The target is an archaeal Asn/Gln amidotransferase domain-containing protein, possibly just one domain of it: MAITSEQYFYALNGAVLKNKNDLLEFLKTVDSSTFKHHVNLEKNDFANWIDGVLKEKRLAKKISQTNNPEEMINYIGETIKQKDQKKMDKKSVITLLVNSING

The starting binder is a nanobody (VHH): QVQLVESGGGLVQAGGSLRLSCAASGRTFSDYNMGWFRQAPGKERDIVAAIFPYGGRTYYADSVKGRFTISRDNAKNTVYLQMNSLKPEDTAVYYCNAFRSGPYGSSSSRSWGQGTQVTVSS

Here is the predicted structure of the unmutated complex.
């Protein structure tokens, strides 16, 4: 889903998330202090964004019920696998992680 | 509440440079992300660059990478956009805005100022 820059997610550490795939890759490498800024006892900024901007209410509910980034990665990844195919996401994720480490 | 005043726009030939300034007031300037946005006639307002409060992190739209530089001076409560190698497609009204991290619309200033016009002639 294409959104405008006034709907992007601007993370504390300077990452700019434009879609669900960006959020997935962000969660794989985010530092703990940045994550806890966005997900804590007061709020879950990712759930709010997924619901209000990406319009994925079932995913947003799952994300809102956890403070564990590994669980969020799994939930988000499942929504992508359901559209594409179950195995393709592993190779794509590995490639992106290598690029993120090198970048 | 943060109040923002843009300045520094004008008419410039292609290849030229301009430096935009955004003067902010308010106690929380250093905690805000600051962004420059632009709107050309008939187009949506779109981000050009952002500067984040911690670590000096920046974001640039692909169309301006390598040509524009955003910076901030917390002592002066001012954000700058240095625009080099200007092109006619950079013609737009430029706005600054302060926003907190997270989804943009949840924490951004509701009101946009009048902005500052940048016109790049060929």
């Amino acid at each position: 889903m294409a959104i405008t820059s006034e709907q992007y997610f601007y993370a504390l550490n300077g990452a700019v998330l434009k879609n669900k795939n960006d959020l997935l890759e962000f969660l794989k490498t985010v530092d703990s202090s940045t994550f806890k800024h966005h997900v804590n006892l007061e709020k879950n900024d990712f759930a709010n964004w997924i619901d209000g901007v990406l319009k994925e209410k079932r995913l947003a509910k799952k994300i809102s019920q956890t403070n564990n980034p590994e669980e969020m990665i799994n939930y988000i990844g499942e929504t992508i696998k359901q559209k594409d195919q179950k195995k393709m996401d592993k190779k794509s994720v590995i490639t992106l992680l290598v690029n993120s480490i090198n970048g | 509440q943060v109040q923002l005043v843009e300045s520094g726009g004008g008419l410039v030939q292609a290849g030229g440079s301009l430096r935009l300034s955004c003067a902010a007031s308010g106690r929380t300037f250093s905690d805000y992300n600051m962004g420059w946005f632009r709107q050309a006639p008939g187009k949506e307002r779109d981000i050009v660059a952002a500067i984040f409060p911690y670590g000096g992190r920046t974001y640039y739209a692909d169309s301006v990478k390598g040509r524009f530089t955003i910076s901030r001076d917390n002592a002066k409560n001012t954000v700058y956009l240095q625009m080099n190698s200007l092109k006619p497609e950079d013609t737009a009204v430029y706005y600054c805005n302060a926003f907190r991290s997270g989804p943009y619309g949840s924490s951004s200033s509701r009101s946009w100022g009048q902005g500052t016009q940048v016109t790049v002639s060929s």

The site combines target strand residues (F9, Y10, A11, G14, V16), nearby loops (Y8, L12, N13, K18) and helical patches (S5, E6, H38, D45, N48, W49, G52). The nanobody approaches with CDR2, CDR3 and part of its framework, where D46 and I47 hydrogen bond to target S5. Numbering runs sequentially along each chain, with no antibody scheme.

All structures and binding outcomes here come from computer prediction, and none has been measured. Each step changes the reference, meaning the best design so far, and is compared with it. The replacements are always in the binder.

Step 1 makes Y59->R in CDR2 and S101->I in CDR3. Y59 lies against target V16 and K18 and hydrogen bonds to K18, while S101 only grazes the surface around target L12, H38 and D45. The calculation strongly disfavors the pair, and no reliable binding mode emerges. Arginine may repel K18, or isoleucine may crowd the serine's spot.

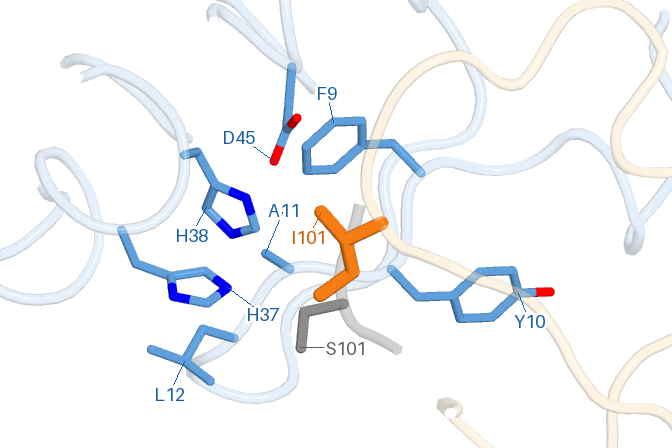
S101->I near target Y10, L12, H38 and D45, with the old side chain gray, the new one orange and target residues blue. In every panel, a dashed line is a polar contact in that particular model; only those that persist from model to model count as bonds in the text.

Step 2 combines R57->K with S101->V. In CDR2, R57 rests on target N13 and hydrogen bonds to its backbone, and S101 has only its light contacts. This variant underperforms badly in silico and cannot be placed with confidence. Lysine keeps the charge but may not reproduce the hydrogen bond, and valine adds a branch where room may be short.

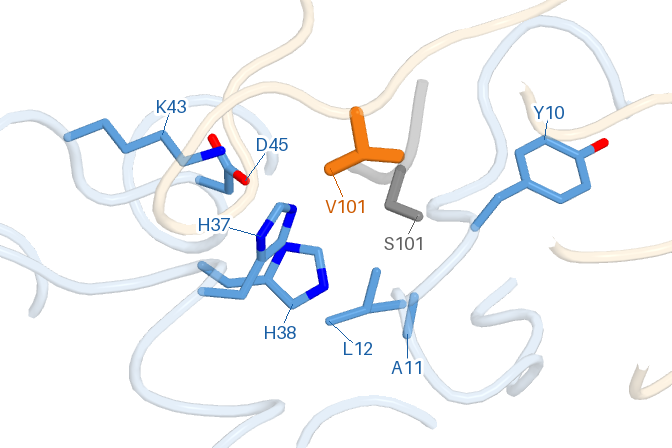
S101->V, overlaid on the reference pose, near target L12, H37 and H38.

Step 3 tries S101->E and Y104->K. Alongside the lightly engaged S101, Y104 leans on target E6 and Y10 and forms a backbone hydrogen bond with Y8. Predicted binding is far worse, with no convincing complex. Glutamate near target D45 could be repelled, though the lysine may also contribute.

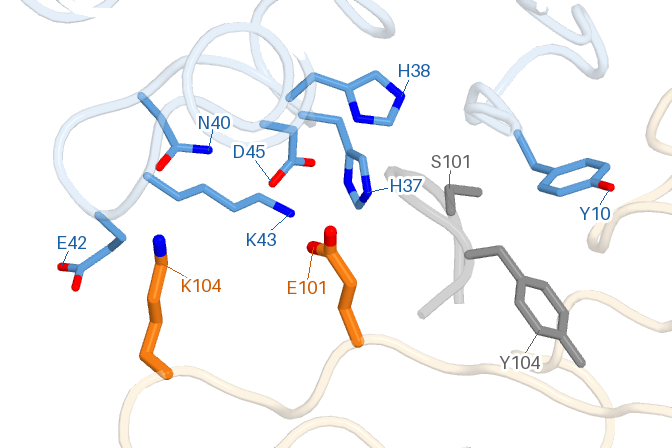
S101->E and Y104->K, overlaid on the reference pose, with target Y10, H38, K43 and D45.

Step 4 pairs G102->R with Y104->L. Both CDR3 residues bond backbone to backbone with the target, G102 to Y10 and Y104 to Y8. The change is predicted to destabilize the complex severely, leaving its arrangement uncertain. A side chain at 102 could obstruct the close approach that backbone pairing needs.

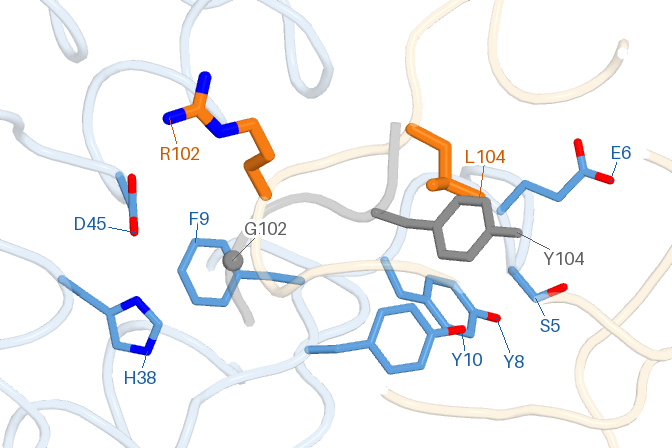
G102->R and Y104->L with target E6, Y8, Y10 and D45.

Step 5 introduces F52->I and S101->V. The CDR2 ring of F52 covers target Y10 and G14, and S101 skims the area by L12. The variant is heavily disfavored by the calculation and has no dependable pose. Glycine leaves a surface that a flat ring can lie on, which isoleucine probably fits poorly. However, the valine is shared with step 2 and could explain both results.

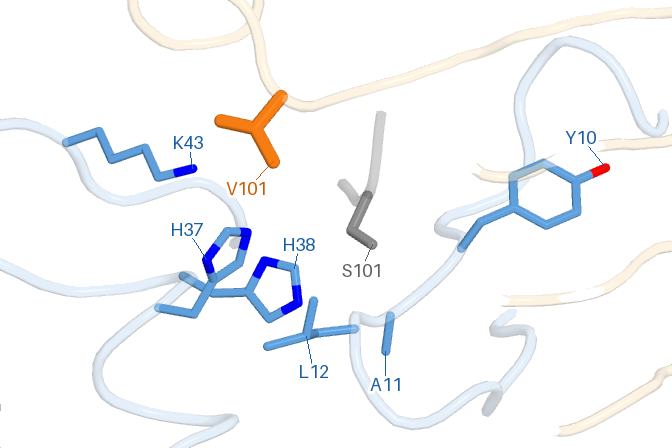
S101->V, overlaid on the reference pose, beside target Y10, L12 and H38.

Step 6 takes Y59->L with G102->I, changing the contact with target V16 and K18 and the backbone partner of target Y10. The design is predicted to bind much worse, and its placement is unresolved. Leucine has no hydroxyl to offer K18, and isoleucine may push CDR3 off the strand.

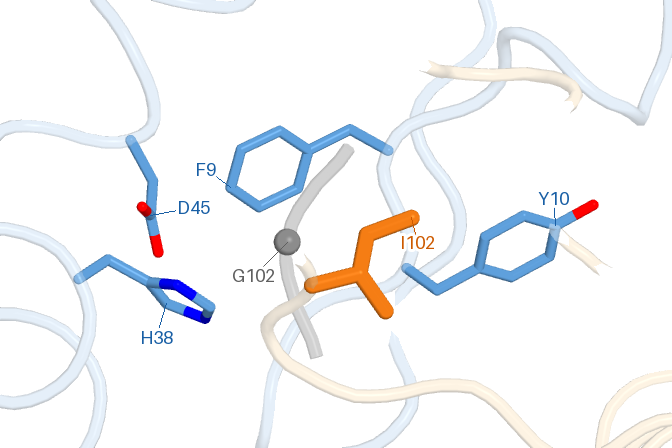
G102->I, overlaid on the reference pose, near target F9, Y10, H38 and D45.

Step 7 brings N33->W and F52->S. N33, in CDR1, just brushes target Y10, which F52 covers along with G14. In silico the pair underperforms by a wide margin, with no trustworthy pose. Serine presumably leaves that patch bare, and a tryptophan at 33 does not appear to compensate.

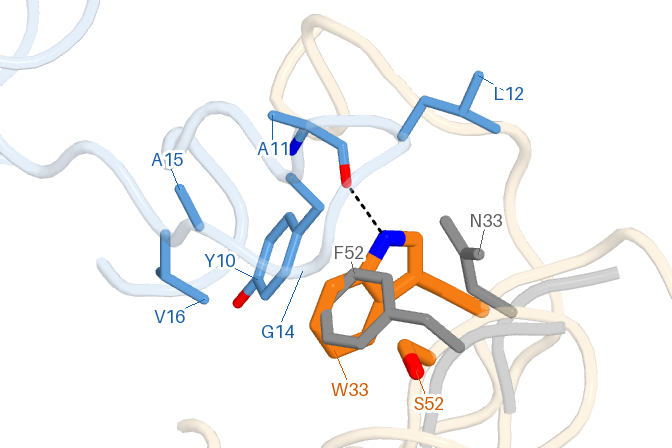
N33->W and F52->S facing target Y10, G14 and V16.

Step 8 makes Y104->N and G105->L. Y104 contacts target E6, Y10 and the Y8 backbone, whereas G105 hardly reaches E6. The calculation favors this variant, and it becomes the reference. N104 hydrogen bonds to the Y8 backbone, and L105 settles against target G52. Leucine plausibly covers helix surface that glycine could not, although the two replacements cannot be credited separately. The ring at 104 is dispensable in this setting.

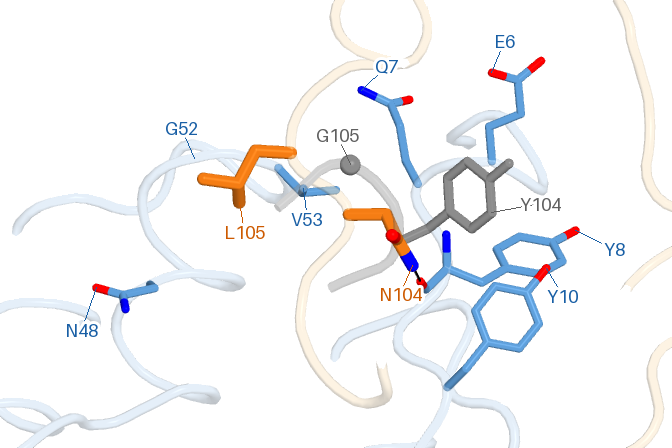
Y104->N and G105->L with target Y8, Y10, N48 and G52.

Step 9 tests R57->L and S101->N. R57 holds the backbone of target N13, and S101 now sits against target L12. The pair is predicted to destabilize the complex greatly, and no credible pose remains. Leucine cannot make the arginine's hydrogen bond. Asparagine, like every replacement tried at 101, is bigger than serine, which suggests a shortage of space.

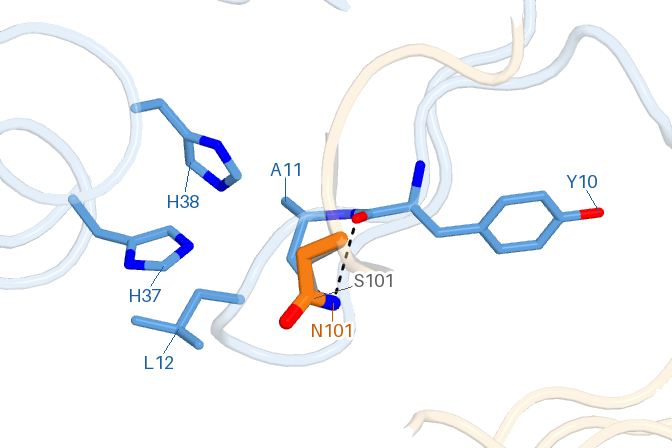
S101->N among target Y10, L12, H37 and H38.

Step 10 makes D31->T in CDR1 and P53->S in CDR2, where neither residue has a lasting contact with the target. The result outperforms the reference in silico and takes its place. The new residues also stay clear of the target, but binder Y54 regains the contact with target L12 that it had at the start, and L105 now reaches target N48. A shift in loop shape is possible, though the contacts offer no direct explanation.

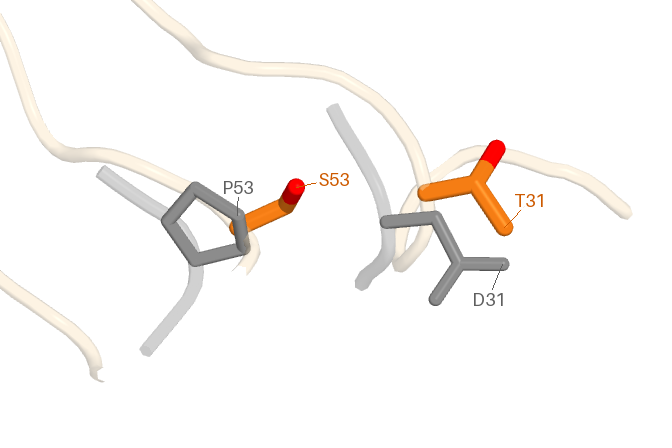
D31->T and P53->S, with no target residue close enough to be drawn.

Step 11 combines F52->D and P103->A. F52 covers target Y10 and G14, and P103 in CDR3 nestles against target F9, D45 and W49. Binding is predicted to be far worse, with no well-defined complex. Aspartate puts a charge on a largely nonpolar patch, while alanine gives up proline's rigidity and its fit against aromatic rings. Either could be enough.

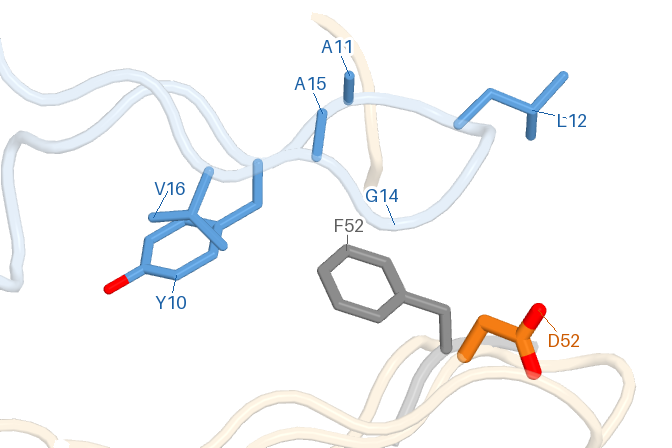
F52->D, overlaid on the reference pose, by target Y10, G14 and V16.

Step 12 tries Y59->N and L105->T. Y59 touches target V16 and hydrogen bonds to K18, and L105 lies on target N48 and G52. This pair is strongly disfavored by the calculation. N59 keeps V16 and bonds to the G14 backbone but loses K18, while T105 only skims N48. In the framework, R45 gains a backbone bond to target S5 as I47 loses its own, and F37 leaves target E6. The shorter side chains probably cannot span the site as well.

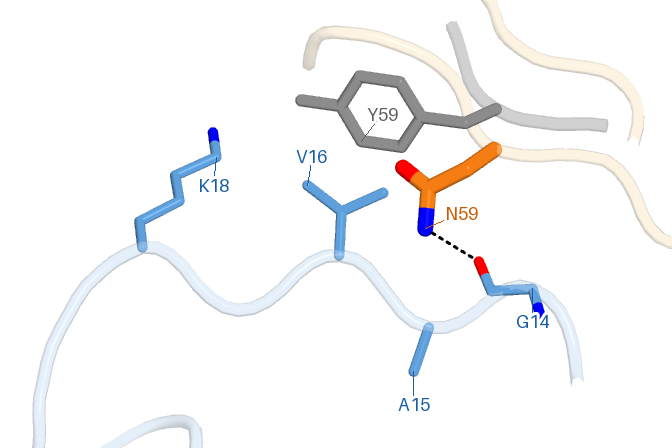
Y59->N beside target G14, V16 and K18.

Step 13 introduces T28->G and R110->W. T28 in CDR1 has no persistent target contact, and R110 in CDR3 rests on target E6 and hydrogen bonds to its backbone. The variant is predicted to bind better and is carried forward as the reference. G28 makes no steady contact either, while W110 lies against both E6 and Y10. Broader packing by the indole may outweigh the lost hydrogen bond, though an indirect effect of G28 cannot be excluded.

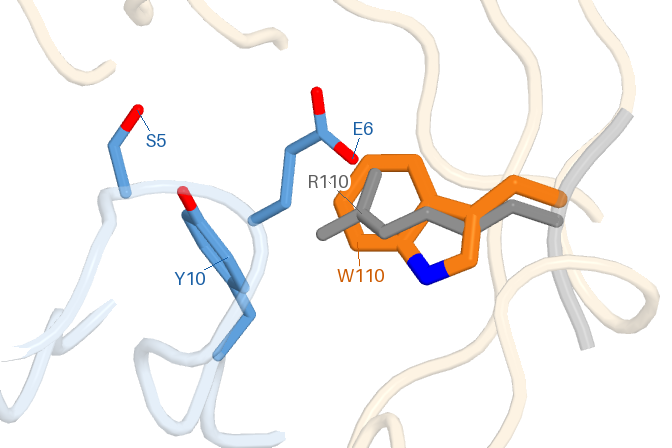
R110->W with target S5, E6 and Y10.

Step 14 makes F99->Y and G102->S in CDR3. Both residues meet target Y10, F99 through its ring and G102 through its backbone. Performance in silico falls far below the reference, and the binding mode is uncertain. Even serine may be too large at 102, or the added hydroxyl at 99 may be buried without a partner.

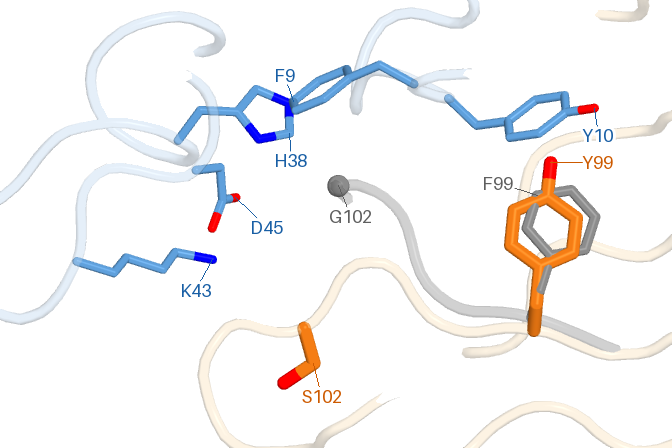
G102->S and F99->Y, overlaid on the reference pose, near target F9, Y10 and D45.

Step 15 pairs Y59->F with L105->R. Y59 contacts target V16 and K18, with a hydrogen bond to the latter, and L105 covers target N48 and G52. The calculation disfavors the variant, though less sharply than the other setbacks. F59 keeps only V16, and R105 only G52. This suggests that the tyrosine hydroxyl, leucine's compact nonpolar shape, or both are useful.

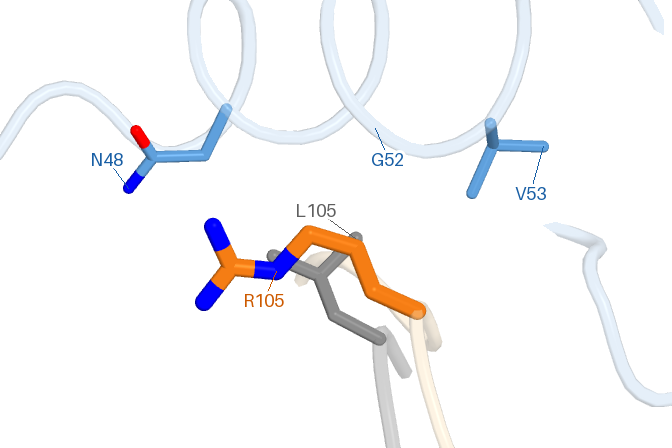
L105->R next to target N48, G52 and V53.

Step 16 takes F52->Y and G102->K. F52 now spans target Y10, G14 and V16, and G102 still pairs with the Y10 backbone. The predicted complex is greatly destabilized, with no clear pose. Lysine fits the pattern of crowding at 102, so this says little about whether 52 could accept a hydroxyl.

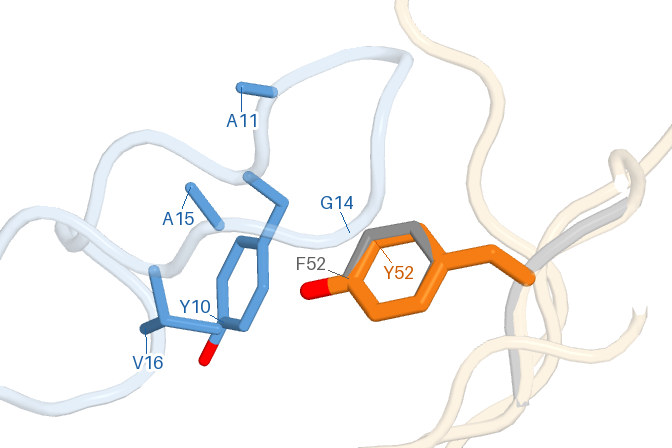
F52->Y, overlaid on the reference pose, against target Y10, G14 and V16.

Step 17 makes G102->H and P103->M, at the backbone link to target Y10 and the contact with target F9, D45 and W49. The design is predicted to bind far worse. H102 touches D45 but loses the Y10 bond, M103 finds no stable contact, and L105 slips off N48. The loop seems to lose its seat without the glycine and proline.

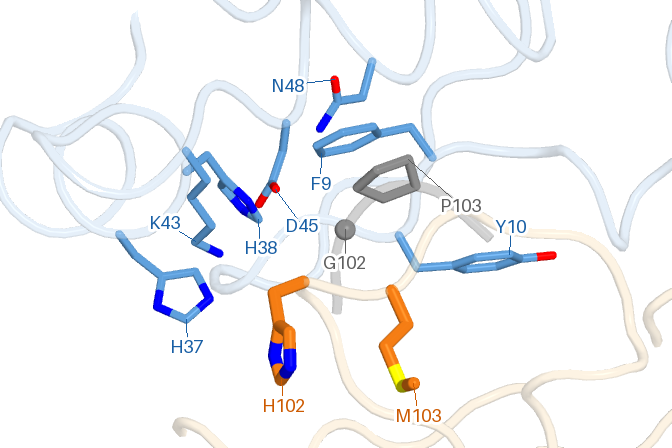
G102->H and P103->M near target F9, Y10, D45 and N48.

The best design overall is the one from step 13, carrying T28->G, D31->T, P53->S, Y104->N, G105->L and R110->W. It is predicted to bind far better than the start, and its modelled interface is confident.

Its sequence is: QVQLVESGGGLVQAGGSLRLSCAASGRGFSTYNMGWFRQAPGKERDIVAAIFSYGGRTYYADSVKGRFTISRDNAKNTVYLQMNSLKPEDTAVYYCNAFRSGPNLSSSSWSWGQGTQVTVSS

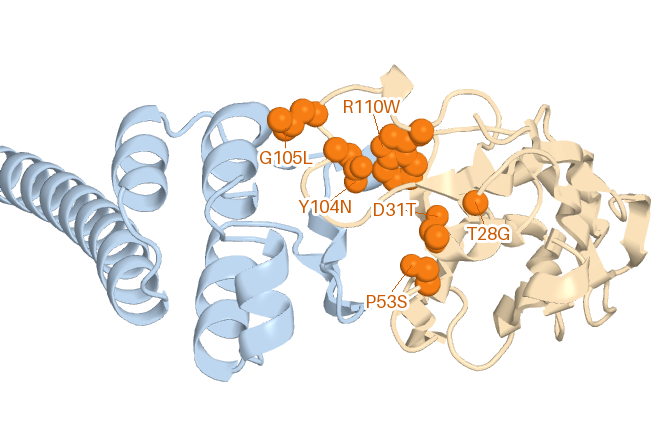
The final complex, with the target pale blue, the binder pale orange and side chains that differ from the start as orange spheres.

The predictions favor a binder built around target Y10, with nonpolar packing from binder I47, F52, F99 and W110 and a backbone hydrogen bond from G102. In CDR3 they favor a small serine at 101 against target L12, glycine at 102, proline at 103 against target F9 and W49, and leucine at 105 over target N48 and G52. Position 104 can be a modest polar residue such as asparagine.

In CDR2, the preferred residues are a flat phenylalanine at 52 over target G14, and tyrosine at 59, whose ring meets target V16 and whose hydroxyl can bond to K18. The framework, never varied here, holds the other edge: D46 and I47 bond to target S5, R45 forms a salt bridge with target E6, and F37 and W112 pack against E6.

The calculations argue against enlarging 101 or 102, removing the proline at 103 or the ring at 52, dropping the hydroxyl at 59, and swapping L105 for something short or charged. Every step changes two residues, so these preferences are inferred from patterns, and they are best supported at 101 and 102.